The target here is a bacterial enzyme from the Terrabacteria group, a deazaflavin-dependent oxidoreductase of the nitroreductase family. Enzymes of this kind carry out redox chemistry with the help of a deazaflavin cofactor, and the chain shown may be only one domain of the protein.

Target sequence: MAPPTRLRALRSFAVRYVNPITRLFAGWLPGFALLTYTGRKTGRTYRTPINVLRHGNHYVFALTYGAEESQWVKNILAAGGCKMRRMGRDVRLVEPELLINPDPRLVPPALRIFGRLARVTEFVRMRAAP

The binder is a nanobody, a single antibody domain that reaches its target through three variable loops, CDR1, CDR2 and CDR3. Residues in both chains are numbered sequentially along the sequence shown, not by an antibody scheme.

Starting nanobody: EVQLVESGGGLVEAGGSLRLSCVASGLTFNTYVLAWFRQVPGQEREFVSHIIVRLDVTYYADSVKGRFTISRDNAKNAMYLQMNELKPDDTAVYYCAAKSSERIVAPRSPKNYFWGQGTQVTVSS

Predicted starting complex, target first:
Amino acid sequence: MAPPTRLRALRSFAVRYVNPITRLFAGWLPGFALLTYTGRKTGRTYRTPINVLRHGNHYVFALTYGAEESQWVKNILAAGGCKMRRMGRDVRLVEPELLINPDPRLVPPALRIFGRLARVTEFVRMRAAP
Amino acid sequence: EVQLVESGGGLVEAGGSLRLSCVASGLTFNTYVLAWFRQVPGQEREFVSHIIVRLDVTYYADSVKGRFTISRDNAKNAMYLQMNELKPDDTAVYYCAAKSSERIVAPRSPKNYFWGQGTQVTVSS
């Protein structure tokens, strides 16, 4: 499911003007994380600020624009994981899962409510490695 | 009714190549995760490779990365596994598998797949 045109415009603005600034602080701010991963086509290292919620030993990411529109999702699925800086701590994330209309128990309640209101049906879930 | 039919297995000397094929009926690959697994008698099925068709994303087990390539041909509703630099440790029954892309996990569990009958690959030293 593709997001509405206004959300696509906001995404483009955020990528261009906001992401460089938020990249400096995303690893420290509550509700945010900085993901570090290898590009599947380029082999280069990328860092992407993203919203995240913890759910047990897992971290869950709502895909406002869907997996097809999210290069970070494709790259993480191809790599089998990524590094995450969150709340000042580094965590290795493994076993990425793309969830489509998932069992509610796999998704924090706040993201379930957000998903219904914003029509988000796709999520990424990853496990924290010891 | 979903059916997956593998072909292309056989006997090959170490260092050789083999191409496995899988043709599906009863499903259209574009909404599925397509995978190859292999099994040595007395062991559980081992993940080899998958492709998430909707995203065009591939993933390989470490033991085959760089040597095996998964691909597909949507017009023929077919999937392939090109196996190069084969080793005796690659000897196994290879299974074509497909499942809905509802949940995509690494490492890859054999649960909830539709399975083919398997094709034997034997690599002699």

The site on the target combines several surfaces. Helical residues A67, E68, K74, L77, A78 and A79 lie near CDR2, with G80 just beyond them in a loop. Strand residues E97, L98, L99 and I100 lie near CDR3, with E95 and P96 in the loop before them. E122 and R125 come from another strand. The patch is thus greasy in places, with a good deal of negative charge.

In the starting model, the binder's R54 forms salt bridges with the target's E68 and E122. L55 rests on A67, E68 and K74, V57 on K74, L77 and A78, and Y59 on G80. In CDR3, E102 and I104 make backbone hydrogen bonds to I100 and L98, and I104 also touches L98 with its side chain. R103 pairs with E97 and lies against L99, despite having the like-charged R125 nearby. V105 contacts E97, and P107 contacts E95.

All structures and outcomes below are computer predictions; nobody has measured binding. Each step is compared with the baseline, the best design so far.

The opening step combines Y59M in CDR2 with I104P in CDR3. It is predicted to be harmful, so the baseline stays. Y59 leaves G80, and M59 rests on L77 instead. I104 loses both its backbone hydrogen bond to L98 and its side-chain contact there, while P104 finds no steady partner. The whole pose also shifts. Proline's limited capacity for backbone hydrogen bonding probably contributes, but the two edits can't be separated.

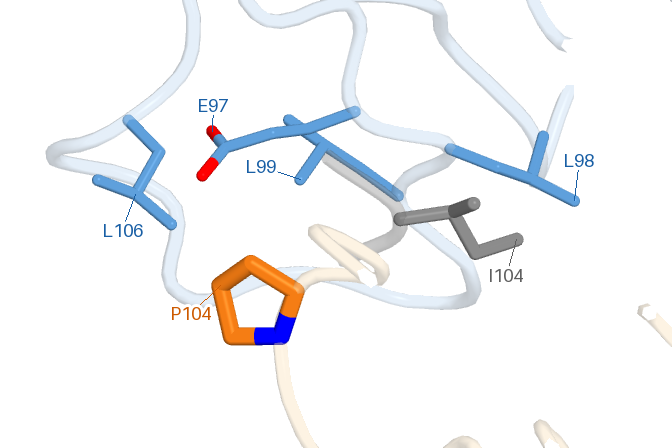
Close-up of I104P, old side chain gray and new one orange, beside the target's E97, L98, L99 and L106 in blue, with the old binder laid onto the new pose. In every panel, a dashed line is a polar contact in that particular model; the text goes by what most predictions agree on, which may be fewer bonds.

The next step pairs V57L with P107R. This is predicted to be very harmful, and the baseline is unchanged. V57 touches K74, L77 and A78, whereas the larger L57 keeps only L77. P107 gives up E95, and R107 has just a glancing contact with E97. Y59 also loses G80, although R103 gains L106 and I104 gains I100. Leucine's extra bulk may fit this spot poorly, but the arginine could share the blame.

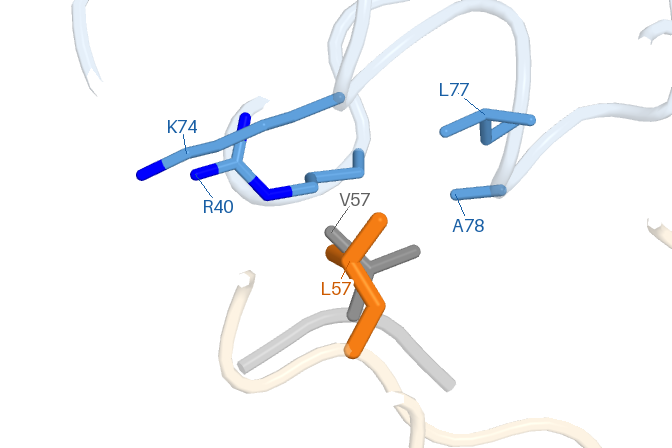
Close-up of V57L, with the target's R40, K74, L77 and A78.

Now three edits arrive together: R54V, L55N and P107K. The combination is predicted to be very harmful and isn't kept. The model gives no reliable placement for the new residues, so only what they replace can be discussed: R54's salt bridges with E68 and E122, L55's contacts with A67, E68 and K74, and P107's contact with E95. Valine can't replace arginine's positive charge beside two acids, which is a likely part of the problem.

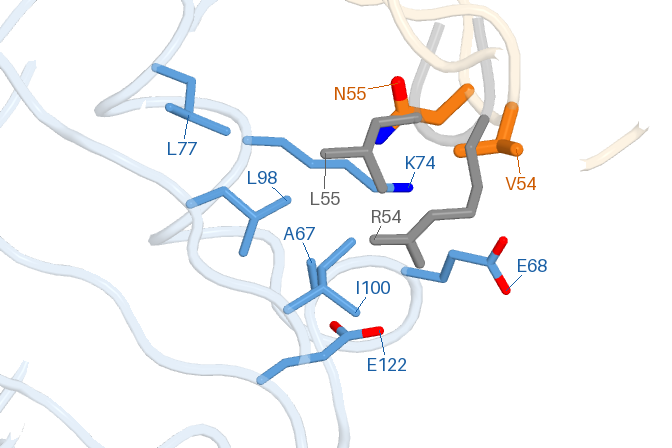
Close-up of R54V and L55N, with the target's A67, E68, K74, L77, L98, I100 and E122, the variant laid onto the earlier design's pose.

R54F, Y59K and E102K are tried next. Together they are predicted to be very harmful, and the baseline stands. Again the modelled pose is too uncertain to read new contacts from. At stake are the salt bridges of R54, the contact of Y59 with G80, and the backbone hydrogen bond from E102 to I100. Phenylalanine is large but uncharged, so the loss of R54's charge is a plausible factor, though not one this trio can isolate.

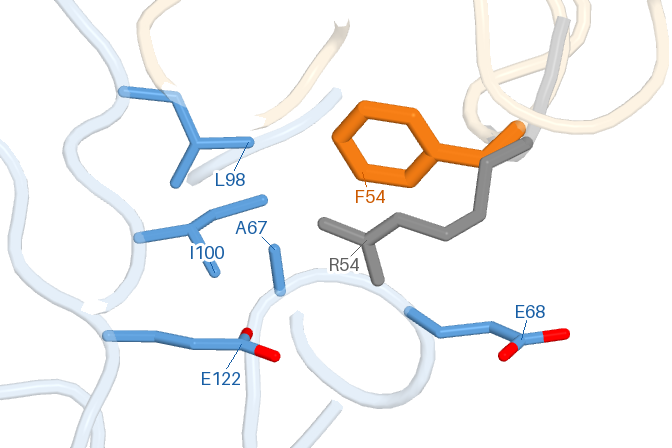
Close-up of R54F, with the target's A67, E68, L98, I100 and E122.

CDR2 alone changes in the following step, through R54N, L55E and Y59N. The prediction is very harmful, and none of the three is carried forward. No dependable pose emerges. Compared with the baseline, the binder gives up a positive charge at 54, a greasy side chain at 55 and an aromatic ring at 59. E55 would also bring a negative charge towards a region containing the target's E68, which may be unfavorable, even with K74 close by.

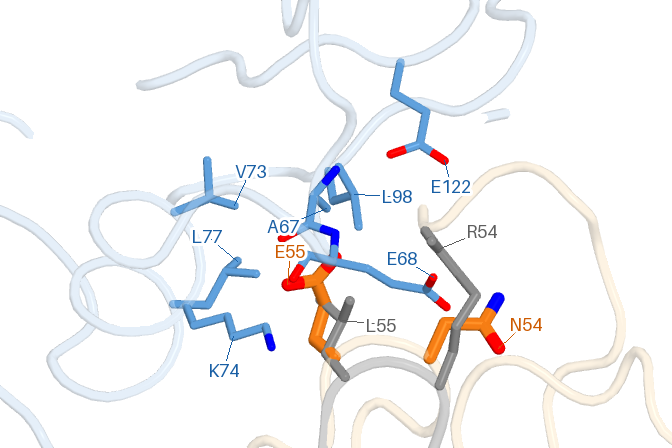
Close-up of R54N and L55E, with the target's A67, E68, V73, K74, L77, L98 and E122, the variant laid onto the earlier design's pose.

I104N is a single edit, which makes it easier to read. It is predicted to be harmless, with no clear change either way, so the baseline keeps I104. The isoleucine's backbone bond to L98 and its contact with that residue disappear. In exchange, N104 makes a backbone hydrogen bond to I100 and rests on L99, while R108 picks up a contact with E95. The new contacts may simply compensate for the old ones.

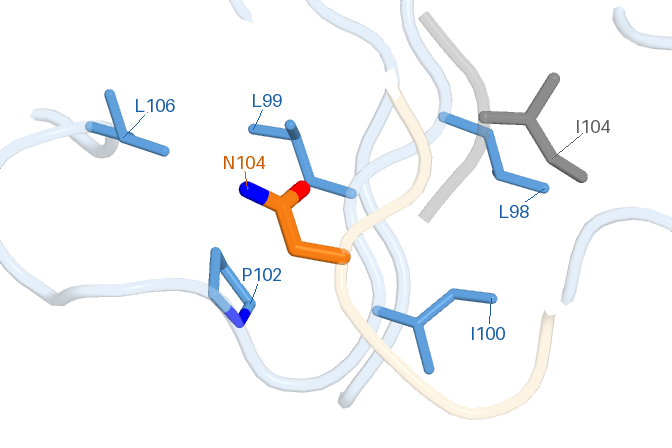
Close-up of I104N, with the target's L98, L99, I100, P102 and L106, the old binder laid onto the new pose.

The next step brings in L34M, I104V and A106V. This combination is predicted to be helpful, so all three edits enter the baseline. M34, like L34 before it, has no steady contact with the target. V104 keeps the backbone hydrogen bond to L98 but loses the side-chain contact. The clearest gain is at 106, where alanine only grazed E95 and P96: V106 rests on P96 and makes a backbone hydrogen bond to it. R103 also touches E97 more closely. Valine's larger greasy side chain may suit P96, but the credit belongs to the set.

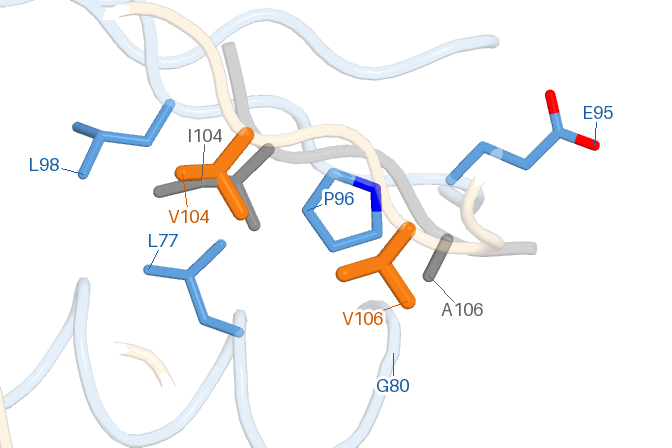
Close-up of I104V and A106V, with the target's L77, G80, E95, P96 and L98.

From this updated baseline, V57A is combined with R103I. The pair is predicted to be very harmful and is dropped. The model can't settle on a trustworthy arrangement. V57 had been covering K74, L77 and A78, and R103 had been paired with E97 while lying against L99. Isoleucine is uncharged and can't form that salt bridge, a probable cost, while alanine offers less greasy surface at 57.

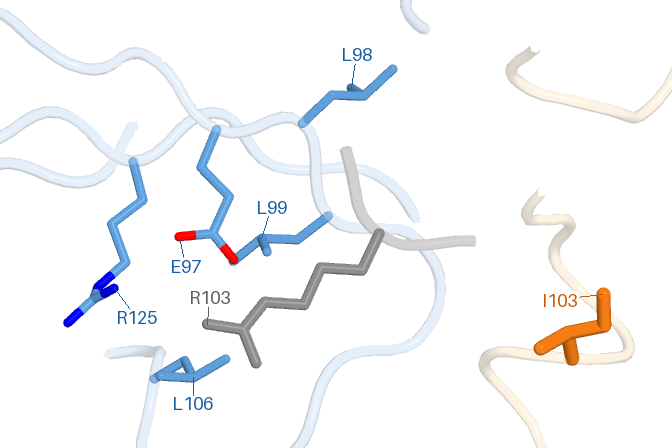
Close-up of R103I, with the target's E97, L98, L99, L106 and R125, the variant laid onto the earlier design's pose.

R54Y, L55I and V104T come next. They are predicted to be harmful, and the baseline remains as it was. Y54 isn't idle: it rests on L98 and I100 and forms a hydrogen bond to E122, replacing R54's salt bridge there. I55 keeps all of L55's contacts. CDR3 fares less well, as V104's backbone bond to L98 disappears and T104 merely brushes D103. The pose shifts, E102 loses its bond to I100, and R103 loses E97. Those CDR3 losses probably outweigh what tyrosine gains.

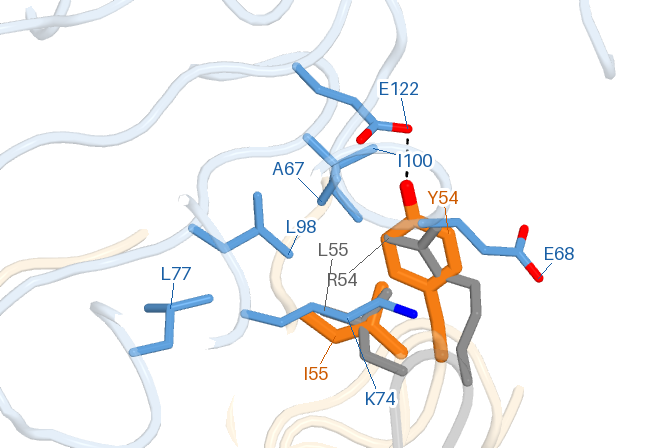
Close-up of R54Y and L55I, with the target's A67, E68, K74, L77, L98, I100 and E122.

V57L returns, this time with S101R. The result is predicted to be very harmful, and neither edit is adopted. L57 still touches K74 and L77 but loses A78. R101 has only the same light contact with I100 that S101 had. Elsewhere, V104 gains contact with L98, but Y59 loses G80, and the backbone bonds from E102 to I100 and V106 to P96 vanish. Leucine's size is again a reasonable suspect, though the bulky, charged R101 may contribute.

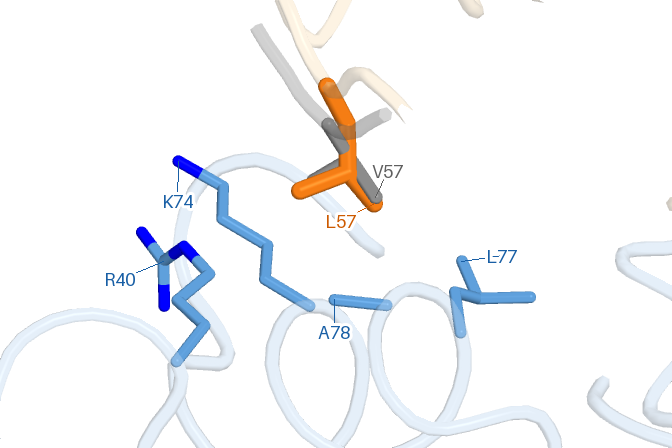
Close-up of V57L on the updated baseline, with the target's R40, K74, L77 and A78.

K99T is tested by itself, near the start of CDR3. It is predicted to be helpful and joins the baseline. Neither K99 nor T99 has a steady contact with the target, and the only listed difference is that R103 no longer rests against E97, although their salt bridge remains. The contacts therefore don't explain the improvement.

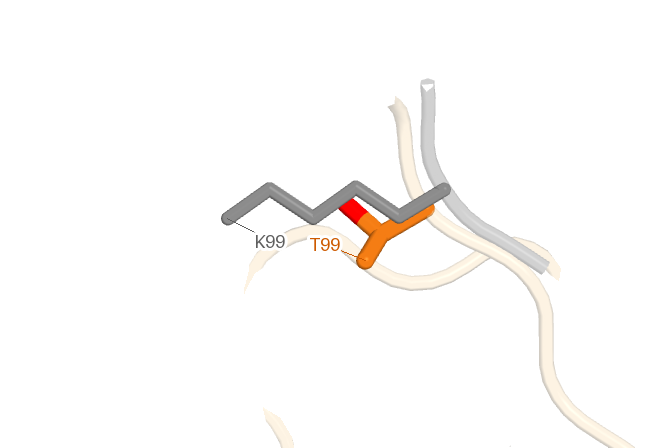
Close-up of K99T, with no target residue close enough to be drawn.

Another single edit follows, E102N. It is predicted to be harmless, roughly level with the baseline, which keeps E102. N102 preserves the backbone hydrogen bond to I100, rests on that residue, and adds a side-chain hydrogen bond to the backbone of N101. On paper the contacts look richer, yet the predicted ranking barely responds. Counting contacts isn't the same as predicting strength.

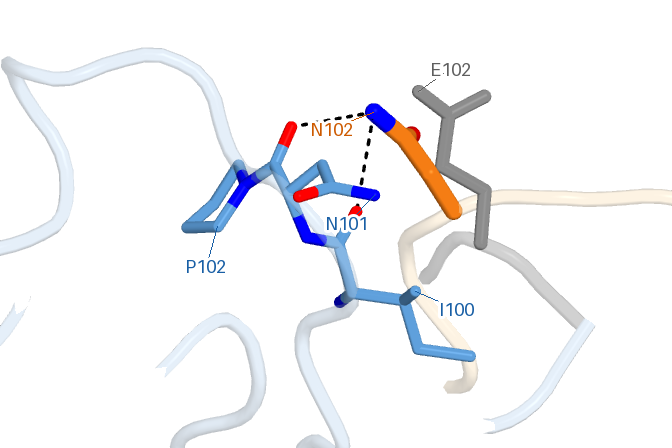
Close-up of E102N, with the target's I100, N101 and P102.

The next step sets L55I beside V57L, two swaps between greasy residues. The prediction is very harmful, and both are left out. The pose can't be trusted, so the fate of L55's contacts with A67, E68 and K74, or V57's with K74, L77 and A78, is unclear. Since both replacements remain greasy, polarity is an unlikely cause; side-chain shape and size are better candidates.

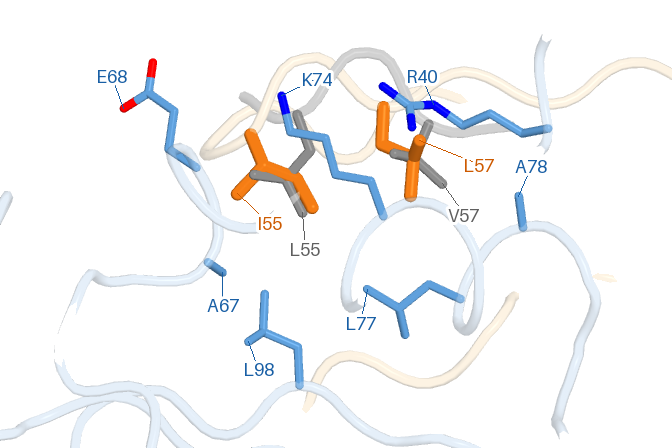
Close-up of L55I and V57L, with the target's R40, A67, E68, K74, L77, A78 and L98.

S101G is tried alone. It is predicted to be harmless, and the baseline retains S101. Both serine and glycine come only lightly near I100, while I52 in CDR2 gains a contact with L77. With so little contact at 101 to begin with, removing the small serine side chain would be expected to matter little.

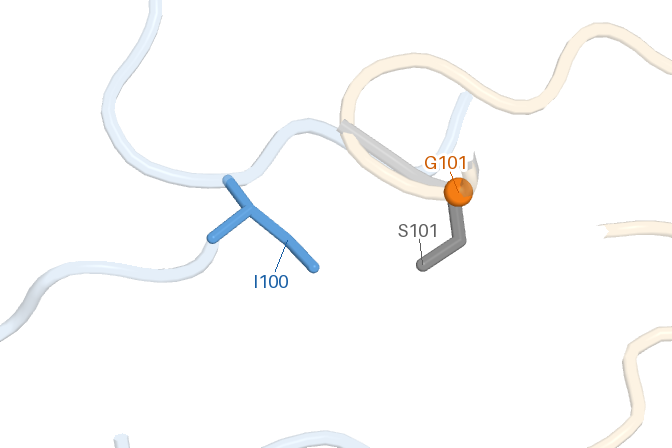
Close-up of S101G, with the target's I100.

Y59D, R103Y and V104I form the following step. They are predicted to be very harmful, and the baseline doesn't change. Y59, which now lies on both A79 and G80, becomes a D59 that just skims A78. R103's salt bridge with E97 is gone, and Y103 has only slight contact with L98 and L99. V104's backbone bond to L98 is lost as well, as are V106's contacts with P96. I52 gains L77. Losing the positive charge opposite E97 is a likely contributor, among several changes.

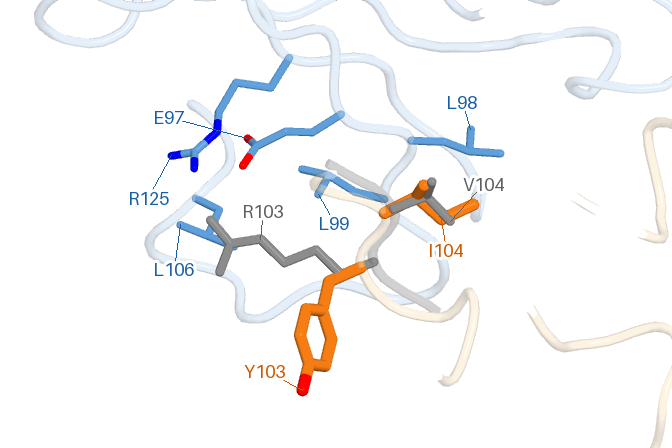
Close-up of R103Y and V104I, with the target's E97, L98, L99, L106 and R125.

Y59F and P107D are paired next. The combination is predicted to be harmful, and neither edit is kept. F59 retains the contacts with A79 and G80, so the visible losses lie in CDR3: D107 has no steady contact where P107 touched E95, and V106 loses its backbone bond to P96. Repulsion between D107 and the acidic E95 may play a part, although charge alone can't be the whole story at 107, since the combinations with lysine and arginine do poorly too.

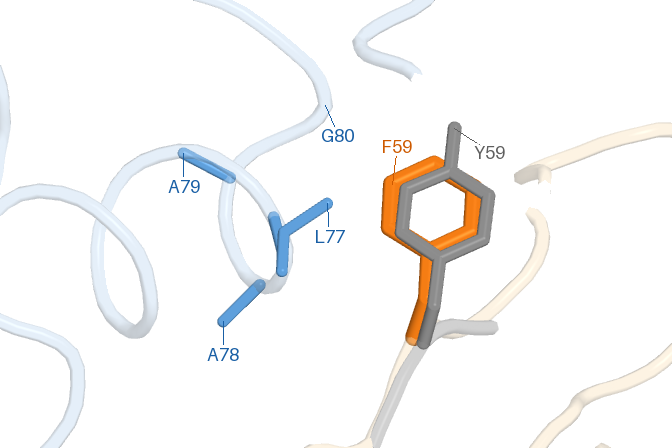
Close-up of Y59F, with the target's L77, A78, A79 and G80.

V57L, Y59R and R103K are introduced together. The trio is predicted to be very harmful and goes no further. No reliable pose is available. K103 keeps the positive charge of R103, yet that doesn't rescue the design, while 57 and 59 trade their existing side chains for bulkier or charged ones. The missing pose prevents any finer explanation.

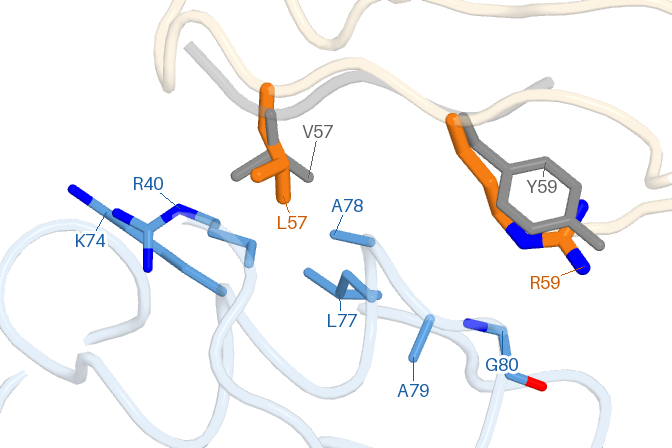
Close-up of V57L and Y59R, with the target's R40, K74, L77, A78, A79 and G80.

E102R and R108P make up the next step. They are predicted to be helpful, and both enter the baseline. R102 keeps the backbone hydrogen bond to I100 and adds a side-chain hydrogen bond to the backbone of N101. Neither R108 nor P108 has a steady contact with the target, and I52 gains L77. The new bond at N101 may help, but N102 makes one too without a clear benefit, so the contacts don't fully account for the result.

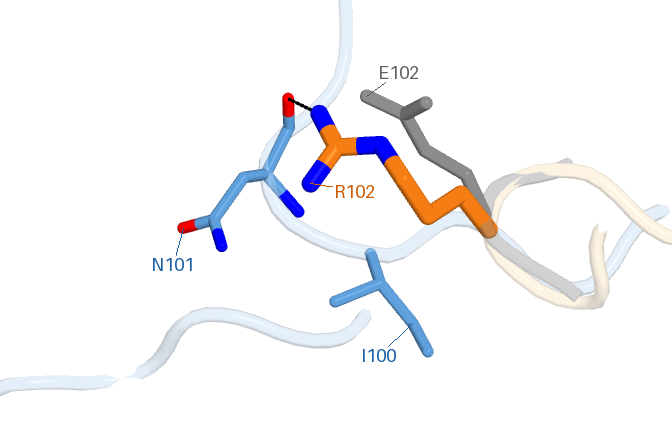
Close-up of E102R, with the target's I100 and N101.

That leaves the best design of the run, which carries L34M, K99T, E102R, I104V, A106V and R108P. It is predicted to be far better than the starting nanobody, and its modelled interface is confident.

Best design: EVQLVESGGGLVEAGGSLRLSCVASGLTFNTYVMAWFRQVPGQEREFVSHIIVRLDVTYYADSVKGRFTISRDNAKNAMYLQMNELKPDDTAVYYCAATSSRRVVVPPSPKNYFWGQGTQVTVSS

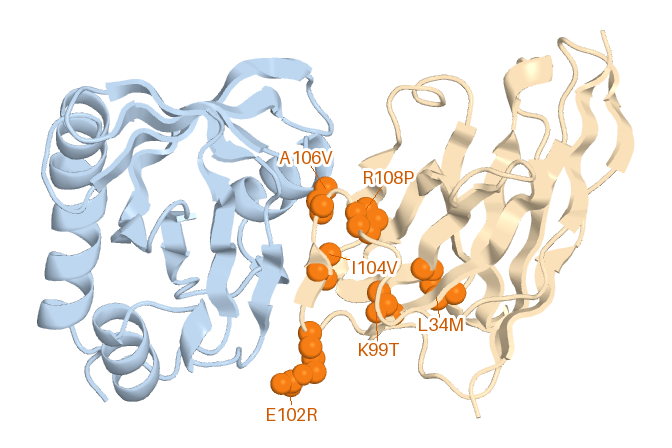
The whole final complex, target pale blue and binder pale orange, with the side chains that differ from the start shown as orange spheres.

What does this target want from a binder? In CDR2, the predictions favor keeping the starting residues at four positions. Position 54 favors arginine, whose positive charge suits the acidic E122. Position 55 favors leucine over A67, E68 and K74, and position 57 favors valine against K74, L77 and A78. Position 59 favors tyrosine on A79 and G80. Every replacement tried at these positions belongs to a losing combination, so the individual costs remain uncertain. The warning is most consistent for V57L, which does very badly with four different sets of partners.

In CDR3, arginine at 103 is favored for its pairing with E97; isoleucine, tyrosine and lysine all appear in very harmful combinations. Position 104 seems to value its backbone bonding more than one exact side chain: valine is in the best design and asparagine is tolerated, while the sets containing proline, threonine or a return to isoleucine do worse. Valine at 106 adds contact with P96. Position 102 is flexible, accepting asparagine alone and arginine alongside R108P, although lysine appears in a losing trio. Proline at 107 is best left alone, since charged replacements of either sign accompany losses.

Finally, some useful edits may lie away from the contacts. K99T is predicted to help by itself without touching the target, a reminder that an interface map doesn't explain everything. The predictions favor protecting the CDR2 contacts and the R103 pairing, then exploring the more forgiving positions around them, ideally one edit at a time.